Interviewer: The target is a DUF1858 domain-containing protein from Hydrogenothermaceae: MKKITLQTTIENVLNAYPEAIKFFESKGMYCSTCKGKKHETILYSAVYYGHNPEKFLEELKEFIKKQKSPLKKVK

The starting nanobody, numbered sequentially, is: EVQLVESGGGQVETGGSLRLSCQASGSTSDILLIAWFRQRPGKEREFVATIFLDNDALTYGSSVKGRFTISRDNAKSTVYLQMNSLKPEDTAVYYCYAYAPSGVSWGQGTQVTVSS

Predicted structure:
Amino acid sequence: MKKITLQTTIENVLNAYPEAIKFFESKGMYCSTCKGKKHETILYSAVYYGHNPEKFLEELKEFIKKQKSPLKKVK
Amino acid sequence: EVQLVESGGGQVETGGSLRLSCQASGSTSDILLIAWFRQRPGKEREFVATIFLDNDALTYGSSVKGRFTISRDNAKSTVYLQMNSLKPEDTAVYYCYAYAPSGVSWGQGTQVTVSS
Repeated sequence: MKKITLQTTIENVLNAYPEAIKFFESKGMYCSTCKGKKHETILYSAVYYGHNPEKFLEELKEFIKKQKSPLKKVK
Repeated sequence: EVQLVESGGGQVETGGSLRLSCQASGSTSDILLIAWFRQRPGKEREFVATIFLDNDALTYGSSVKGRFTISRDNAKSTVYLQMNSLKPEDTAVYYCYAYAPSGVSWGQGTQVTVSS
């Protein structure tokens, strides 16, 4: 997984992990609107939408990991 | 362009207090958020605290909540970090951070050392 920090922009996350748009939408963030604010960092966006930035970042990372991992669980 | 200068770092004993200052200059009118980050020895920079400048909303990192307080003085374009009940694990370089639509700015950092 590419390194994602509180200084990473929303645009850079979406460029690397397009699936993250569903995570952002689940947090009340409409990412079609987010692309008009392409320089917004995870820190600023989390605070703007009323989320704790540390928890927000960890949840984002876990969401991205789940999207990659399940394909290897063929039963 | 925004310039940020931290001050107030130094050495203090466990349980002690320090107050850091971050003075902003330049194009400061479009700053939306000021934050403190820190970099502990051998670690990545981590979030400490932030203040949202239009409504003074505050958020703290879990390791400092209840011990650190972020505040500001609009007349001096200065943001403070009051650090109480300091622990050795608070030893780090503390960085001021400003977010504006034009981009982010970082200060040079100030060293805080908490001795046992």

Designer: All structures and binding effects here come from computation, not measurement.

Interviewer: Would L32V, in the nanobody's CDR1, make predicted binding worse or better?

Designer: Worse. Leucine rests against the target's Y44, while the shorter valine leaves the complex without a reliable pose. The starting design remains the template.

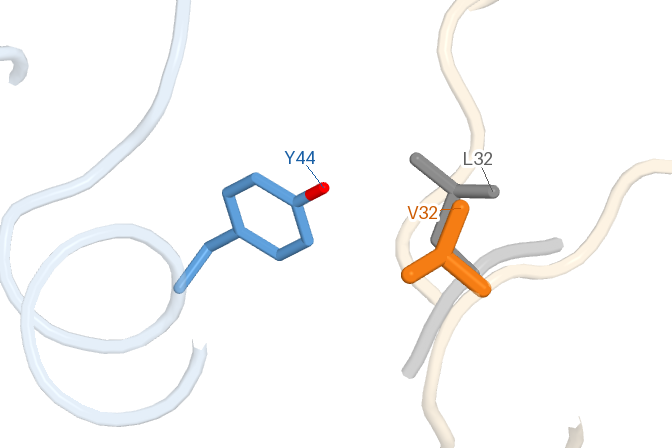
L32V beside target Y44, with the old side chain gray, the new one orange and target residues blue. The close-ups each come from a single predicted structure, whose polar contacts are dashed; only those that persist from model to model count as bonds in the text.

Interviewer: Is the computed effect of L32I on affinity positive, negative or null?

Designer: Negative, again with no dependable placement against target Y44. Isoleucine matches leucine in size, so the trouble may be branching next to the backbone, which it shares with valine.

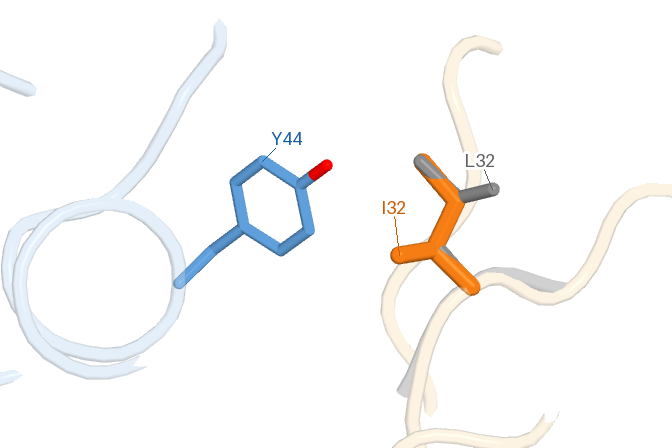
L32I laid onto the earlier pose, near target Y44.

Interviewer: Should A35I in CDR1 with F52Y in CDR2 be considered a downgrade?

Designer: Yes, a predicted downgrade. A35 grazes target L43, and F52 lies against target Y44 and Y48. With added bulk and a new hydroxyl, the pose becomes uncertain, and either could be responsible.

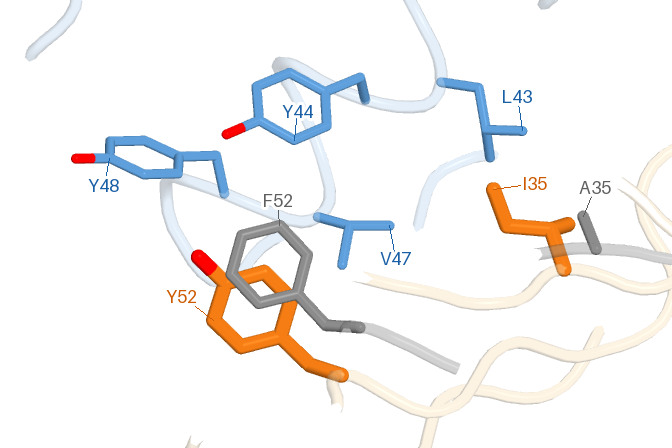
F52Y and A35I with target L43, Y44, V47 and Y48.

Interviewer: Is L33I with Y99R expected to bind less or more avidly?

Designer: Less avidly. L33 in CDR1 nestles against target L43, Y44 and V47, while Y99 in CDR3 covers target E40, T41 and Y44. Reshaping one and charging the other yields no trustworthy pose.

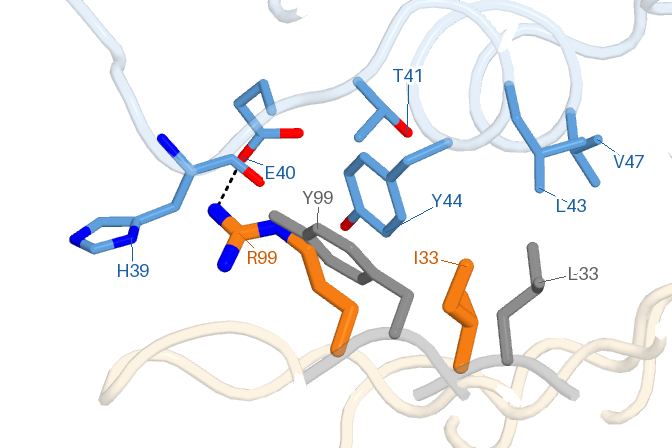
Y99R and L33I with target H39, E40, T41, L43, Y44 and V47.

Interviewer: How does L32G, with S102R in CDR3, change predicted affinity?

Designer: It raises it, and this mutant becomes the template. Glycine gives up most of leucine's contact with target Y44, and neither serine nor arginine at 102 touches the target consistently. The contacts don't explain the gain, though glycine may let CDR1 settle more comfortably.

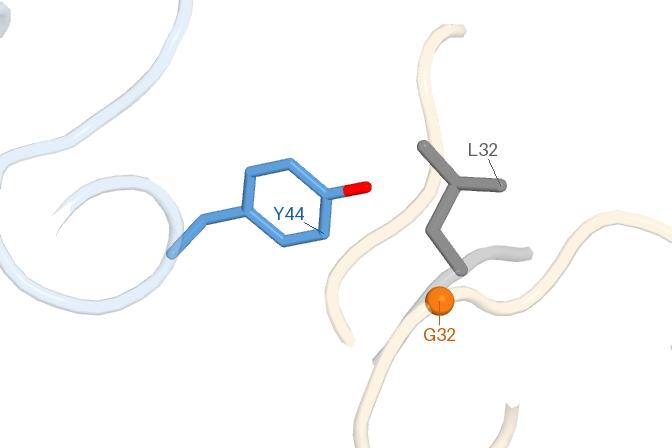
L32G beside target Y44.

Interviewer: Would L33I with F52W make modelled binding worse or better?

Designer: Much worse. In the template, L33 meets target L43 and Y44, and F52 meets target Y44, V47 and Y48. The mutant has no convincing pose. Both substitutions stay hydrophobic, so shape may matter on this patch.

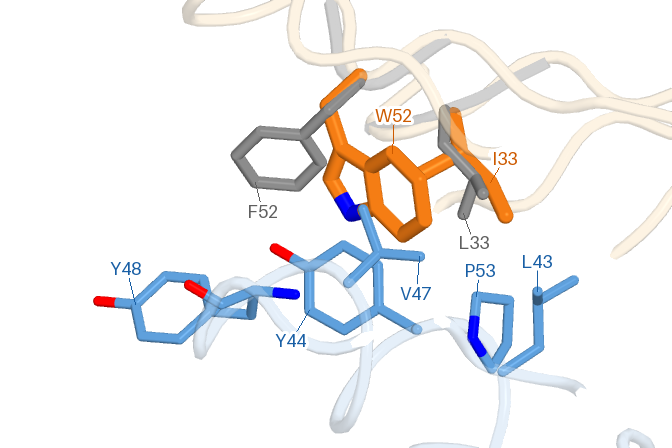
F52W and L33I laid onto the earlier pose, with target L43, Y44, V47, Y48 and P53.

Interviewer: Is the predicted effect of G32V positive, negative or null?

Designer: Strongly negative. Glycine only brushes target Y44, yet valine leaves the whole pose in doubt. That suggests this position needs room or backbone freedom more than added contact.

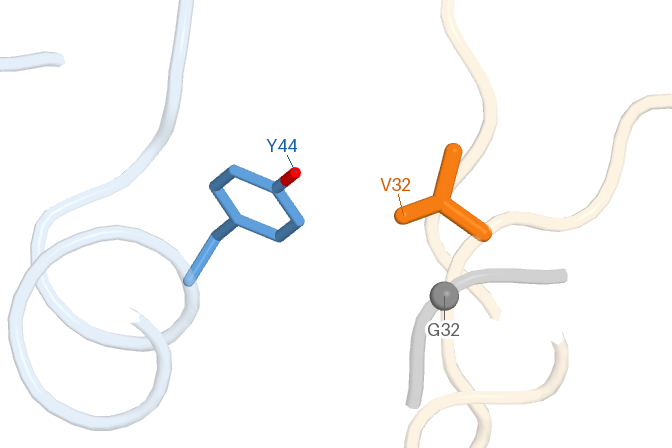
G32V beside target Y44.

Interviewer: Is Y99E with G103Q, both in CDR3, a downgrade from the template?

Designer: No, a predicted upgrade, and the new template. Glutamate gives up tyrosine's contact with target E40 but hydrogen-bonds to the backbone and side chain of target T41, while still touching Y44. Position 103 has no lasting contact before or after. The hydrogen bonds are a plausible cause, though the substitutions arrive together.

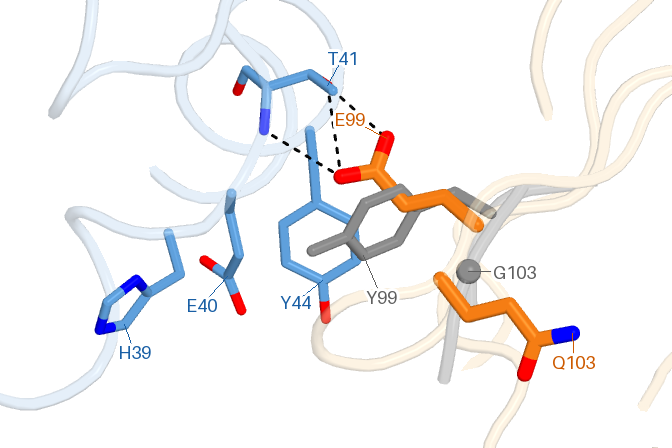
Y99E and G103Q with target H39, E40, T41 and Y44.

Interviewer: Is the E99V mutant expected to bind less or more avidly?

Designer: Far less avidly. Valine still touches target Y44, but its side chain cannot hydrogen-bond, and the hold on target T41 disappears. This lone substitution supports a real role for the glutamate.

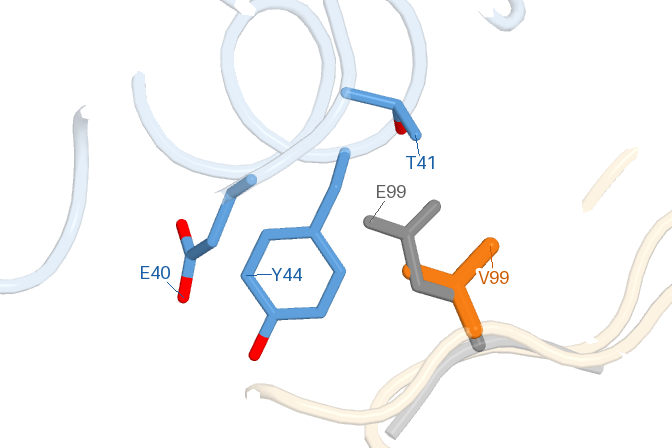
E99V with target E40, T41 and Y44.

Interviewer: How does L33N with E99Y change affinity?

Designer: It is predicted to lower it. The nanobody adopts a different pose. Position 33 trades packing on target L43 and Y44 for a hydrogen bond to the target's V47 backbone, and position 99 leaves target T41 for Y49 and G50. The new contacts apparently don't repay the losses.

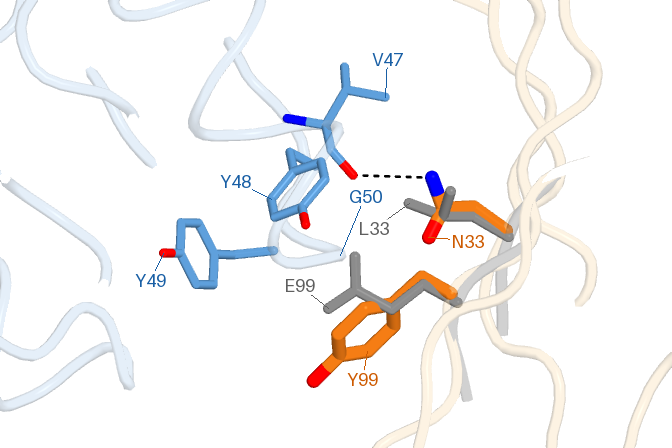
E99Y and L33N, with the old binder laid onto the new pose, near target V47, Y48, Y49 and G50.

Interviewer: Would L33Q alone make computed binding worse or better?

Designer: Worse. Glutamine still reaches target L43 and Y44, but a polar amide probably suits that oily surface less than leucine does. The nanobody's T59 also loses touch with target N52.

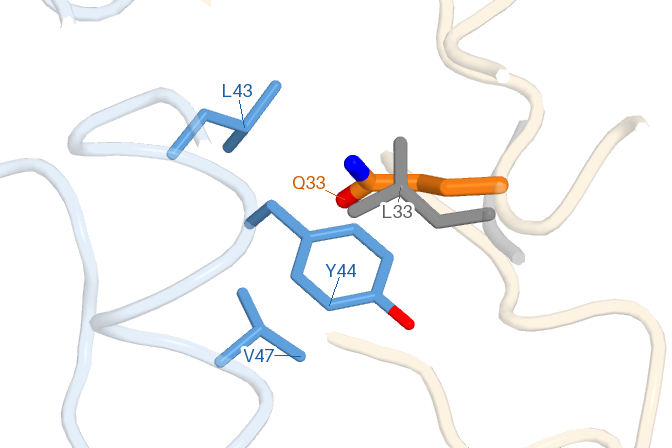
L33Q with target L43, Y44 and V47.

Interviewer: Is the expected effect of G32I with R102Q positive, negative or null?

Designer: Negative. Isoleucine makes fuller contact with target Y44, but in this template R102 lies against target H39 and hydrogen-bonds to it, and glutamine does neither. E99 also loses target Y44 and the T41 backbone bond, and T59 loses target N52. Either substitution could be disturbing the fit.

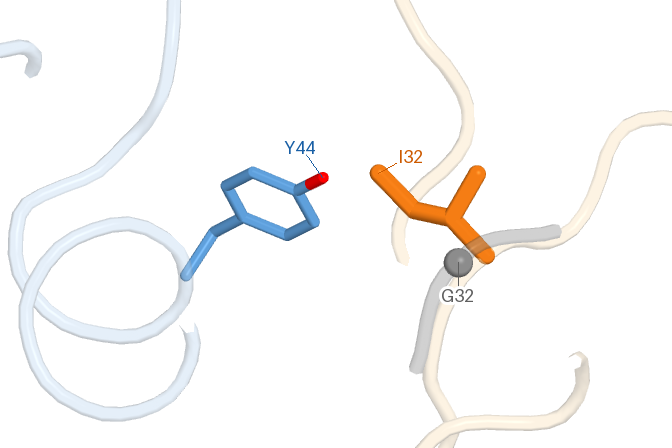
G32I beside target Y44.

Interviewer: Should G32W with A35F count as a downgrade?

Designer: Yes, a large predicted downgrade. The small originals only skim target Y44 and L43, respectively. With two big rings there, no credible pose emerges, perhaps through crowding.

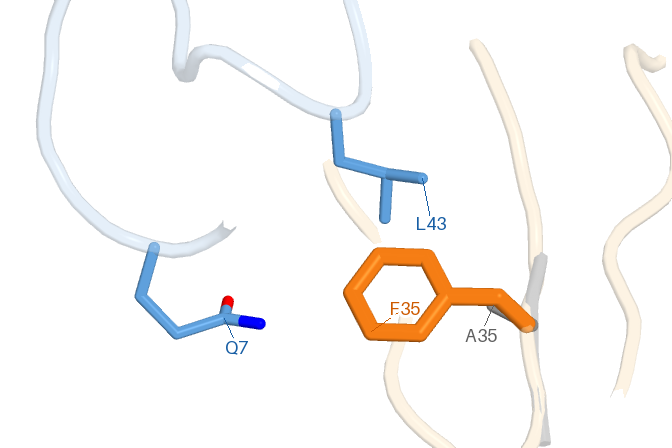
A35F laid onto the earlier pose, with target Q7 and L43.

Interviewer: Is T59F, in CDR2, predicted to bind less or more avidly?

Designer: More avidly, so it becomes the template. Threonine reaches just target N52 and P53, whereas phenylalanine also spreads over V47, G50 and H51. A broad, flat ring seems to suit this stretch where helix gives way to loop. Target E54 also gains a hydrogen bond from the nanobody's S62 and loses contact with its F47.

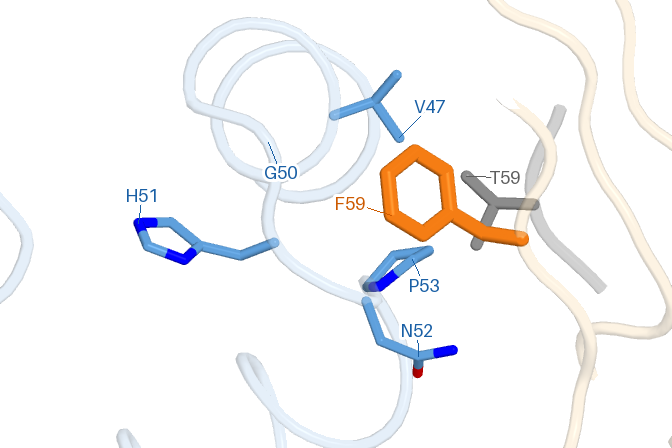
T59F with target V47, G50, H51, N52 and P53.

Interviewer: How does F59T with R102S change modelled affinity?

Designer: It lowers it. Position 59 retreats to target N52 and P53, and serine loses arginine's hold on target H39. The nanobody's F47 regains target E54, but its L33 slips off target V47. The result fits the ring's value without isolating arginine's share.

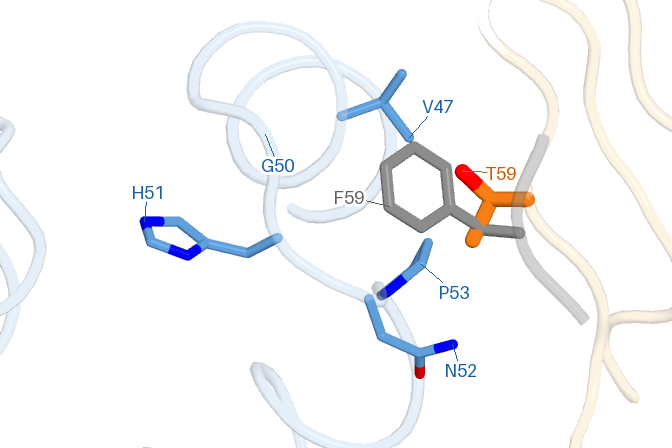
F59T with target V47, G50, H51, N52 and P53.

Interviewer: Would F52L with F59L make predicted binding worse or better?

Designer: Much worse. L52 keeps target Y44 and V47 but loses Y48, and L59 keeps only target V47 and P53. The nanobody's F47 and T50 pick up contacts, but its S62 loses a hydrogen bond to target E54, and its E46 approaches that like charge. Leucines apparently cannot cover what the rings do.

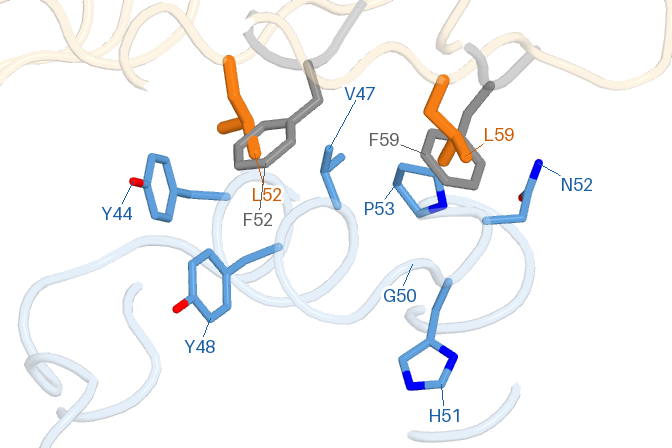
F59L and F52L with target Y44, V47, Y48, G50, H51, N52 and P53.

Interviewer: Which design comes out best overall?

Designer: The template carrying L32G, T59F, Y99E, S102R and G103Q. It is predicted to bind far better than the start, with a confidently modelled interface: EVQLVESGGGQVETGGSLRLSCQASGSTSDIGLIAWFRQRPGKEREFVATIFLDNDALFYGSSVKGRFTISRDNAKSTVYLQMNSLKPEDTAVYYCYAEAPRQVSWGQGTQVTVSS

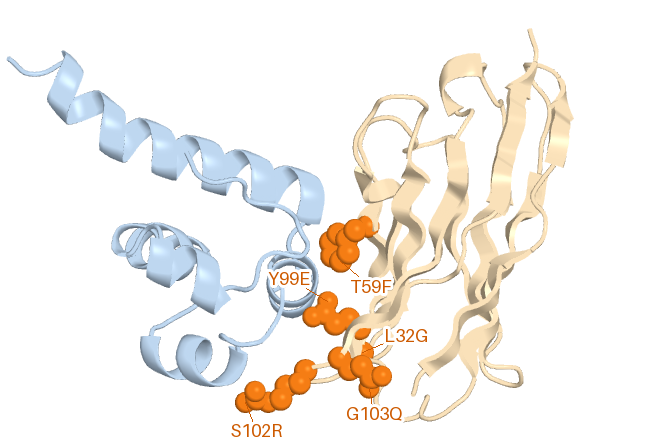
The final complex, with the target pale blue, the binder pale orange and side chains that differ from the start as orange spheres.

Interviewer: What does this target want from a binder?

Designer: The predictions favor hydrophobic cover for the target's L43, Y44, V47 and Y48 patch, supplied by leucine at nanobody position 33 and phenylalanine at 52, with another phenylalanine at 59 reaching from target V47 to P53. They favor polar partners alongside: glutamate at 99 for target T41 and, less certainly, arginine at 102 for target H39.

The framework contributes too, though no mutant tests it. Its F37, F47, Y97 and W106 together cover target L6, Q7, L43 and P53. Its E44 forms a salt bridge with target K3, and its Y60 backbone and S62 hydrogen-bond to target N52 and E54, respectively.

The predictions favor keeping glycine at 32 and avoiding valine or isoleucine there, a polar residue at 33, and valine at 99. On the weaker evidence of paired substitutions, they also disfavor enlarging A35 or replacing the phenylalanines at 52 and 59 with leucines.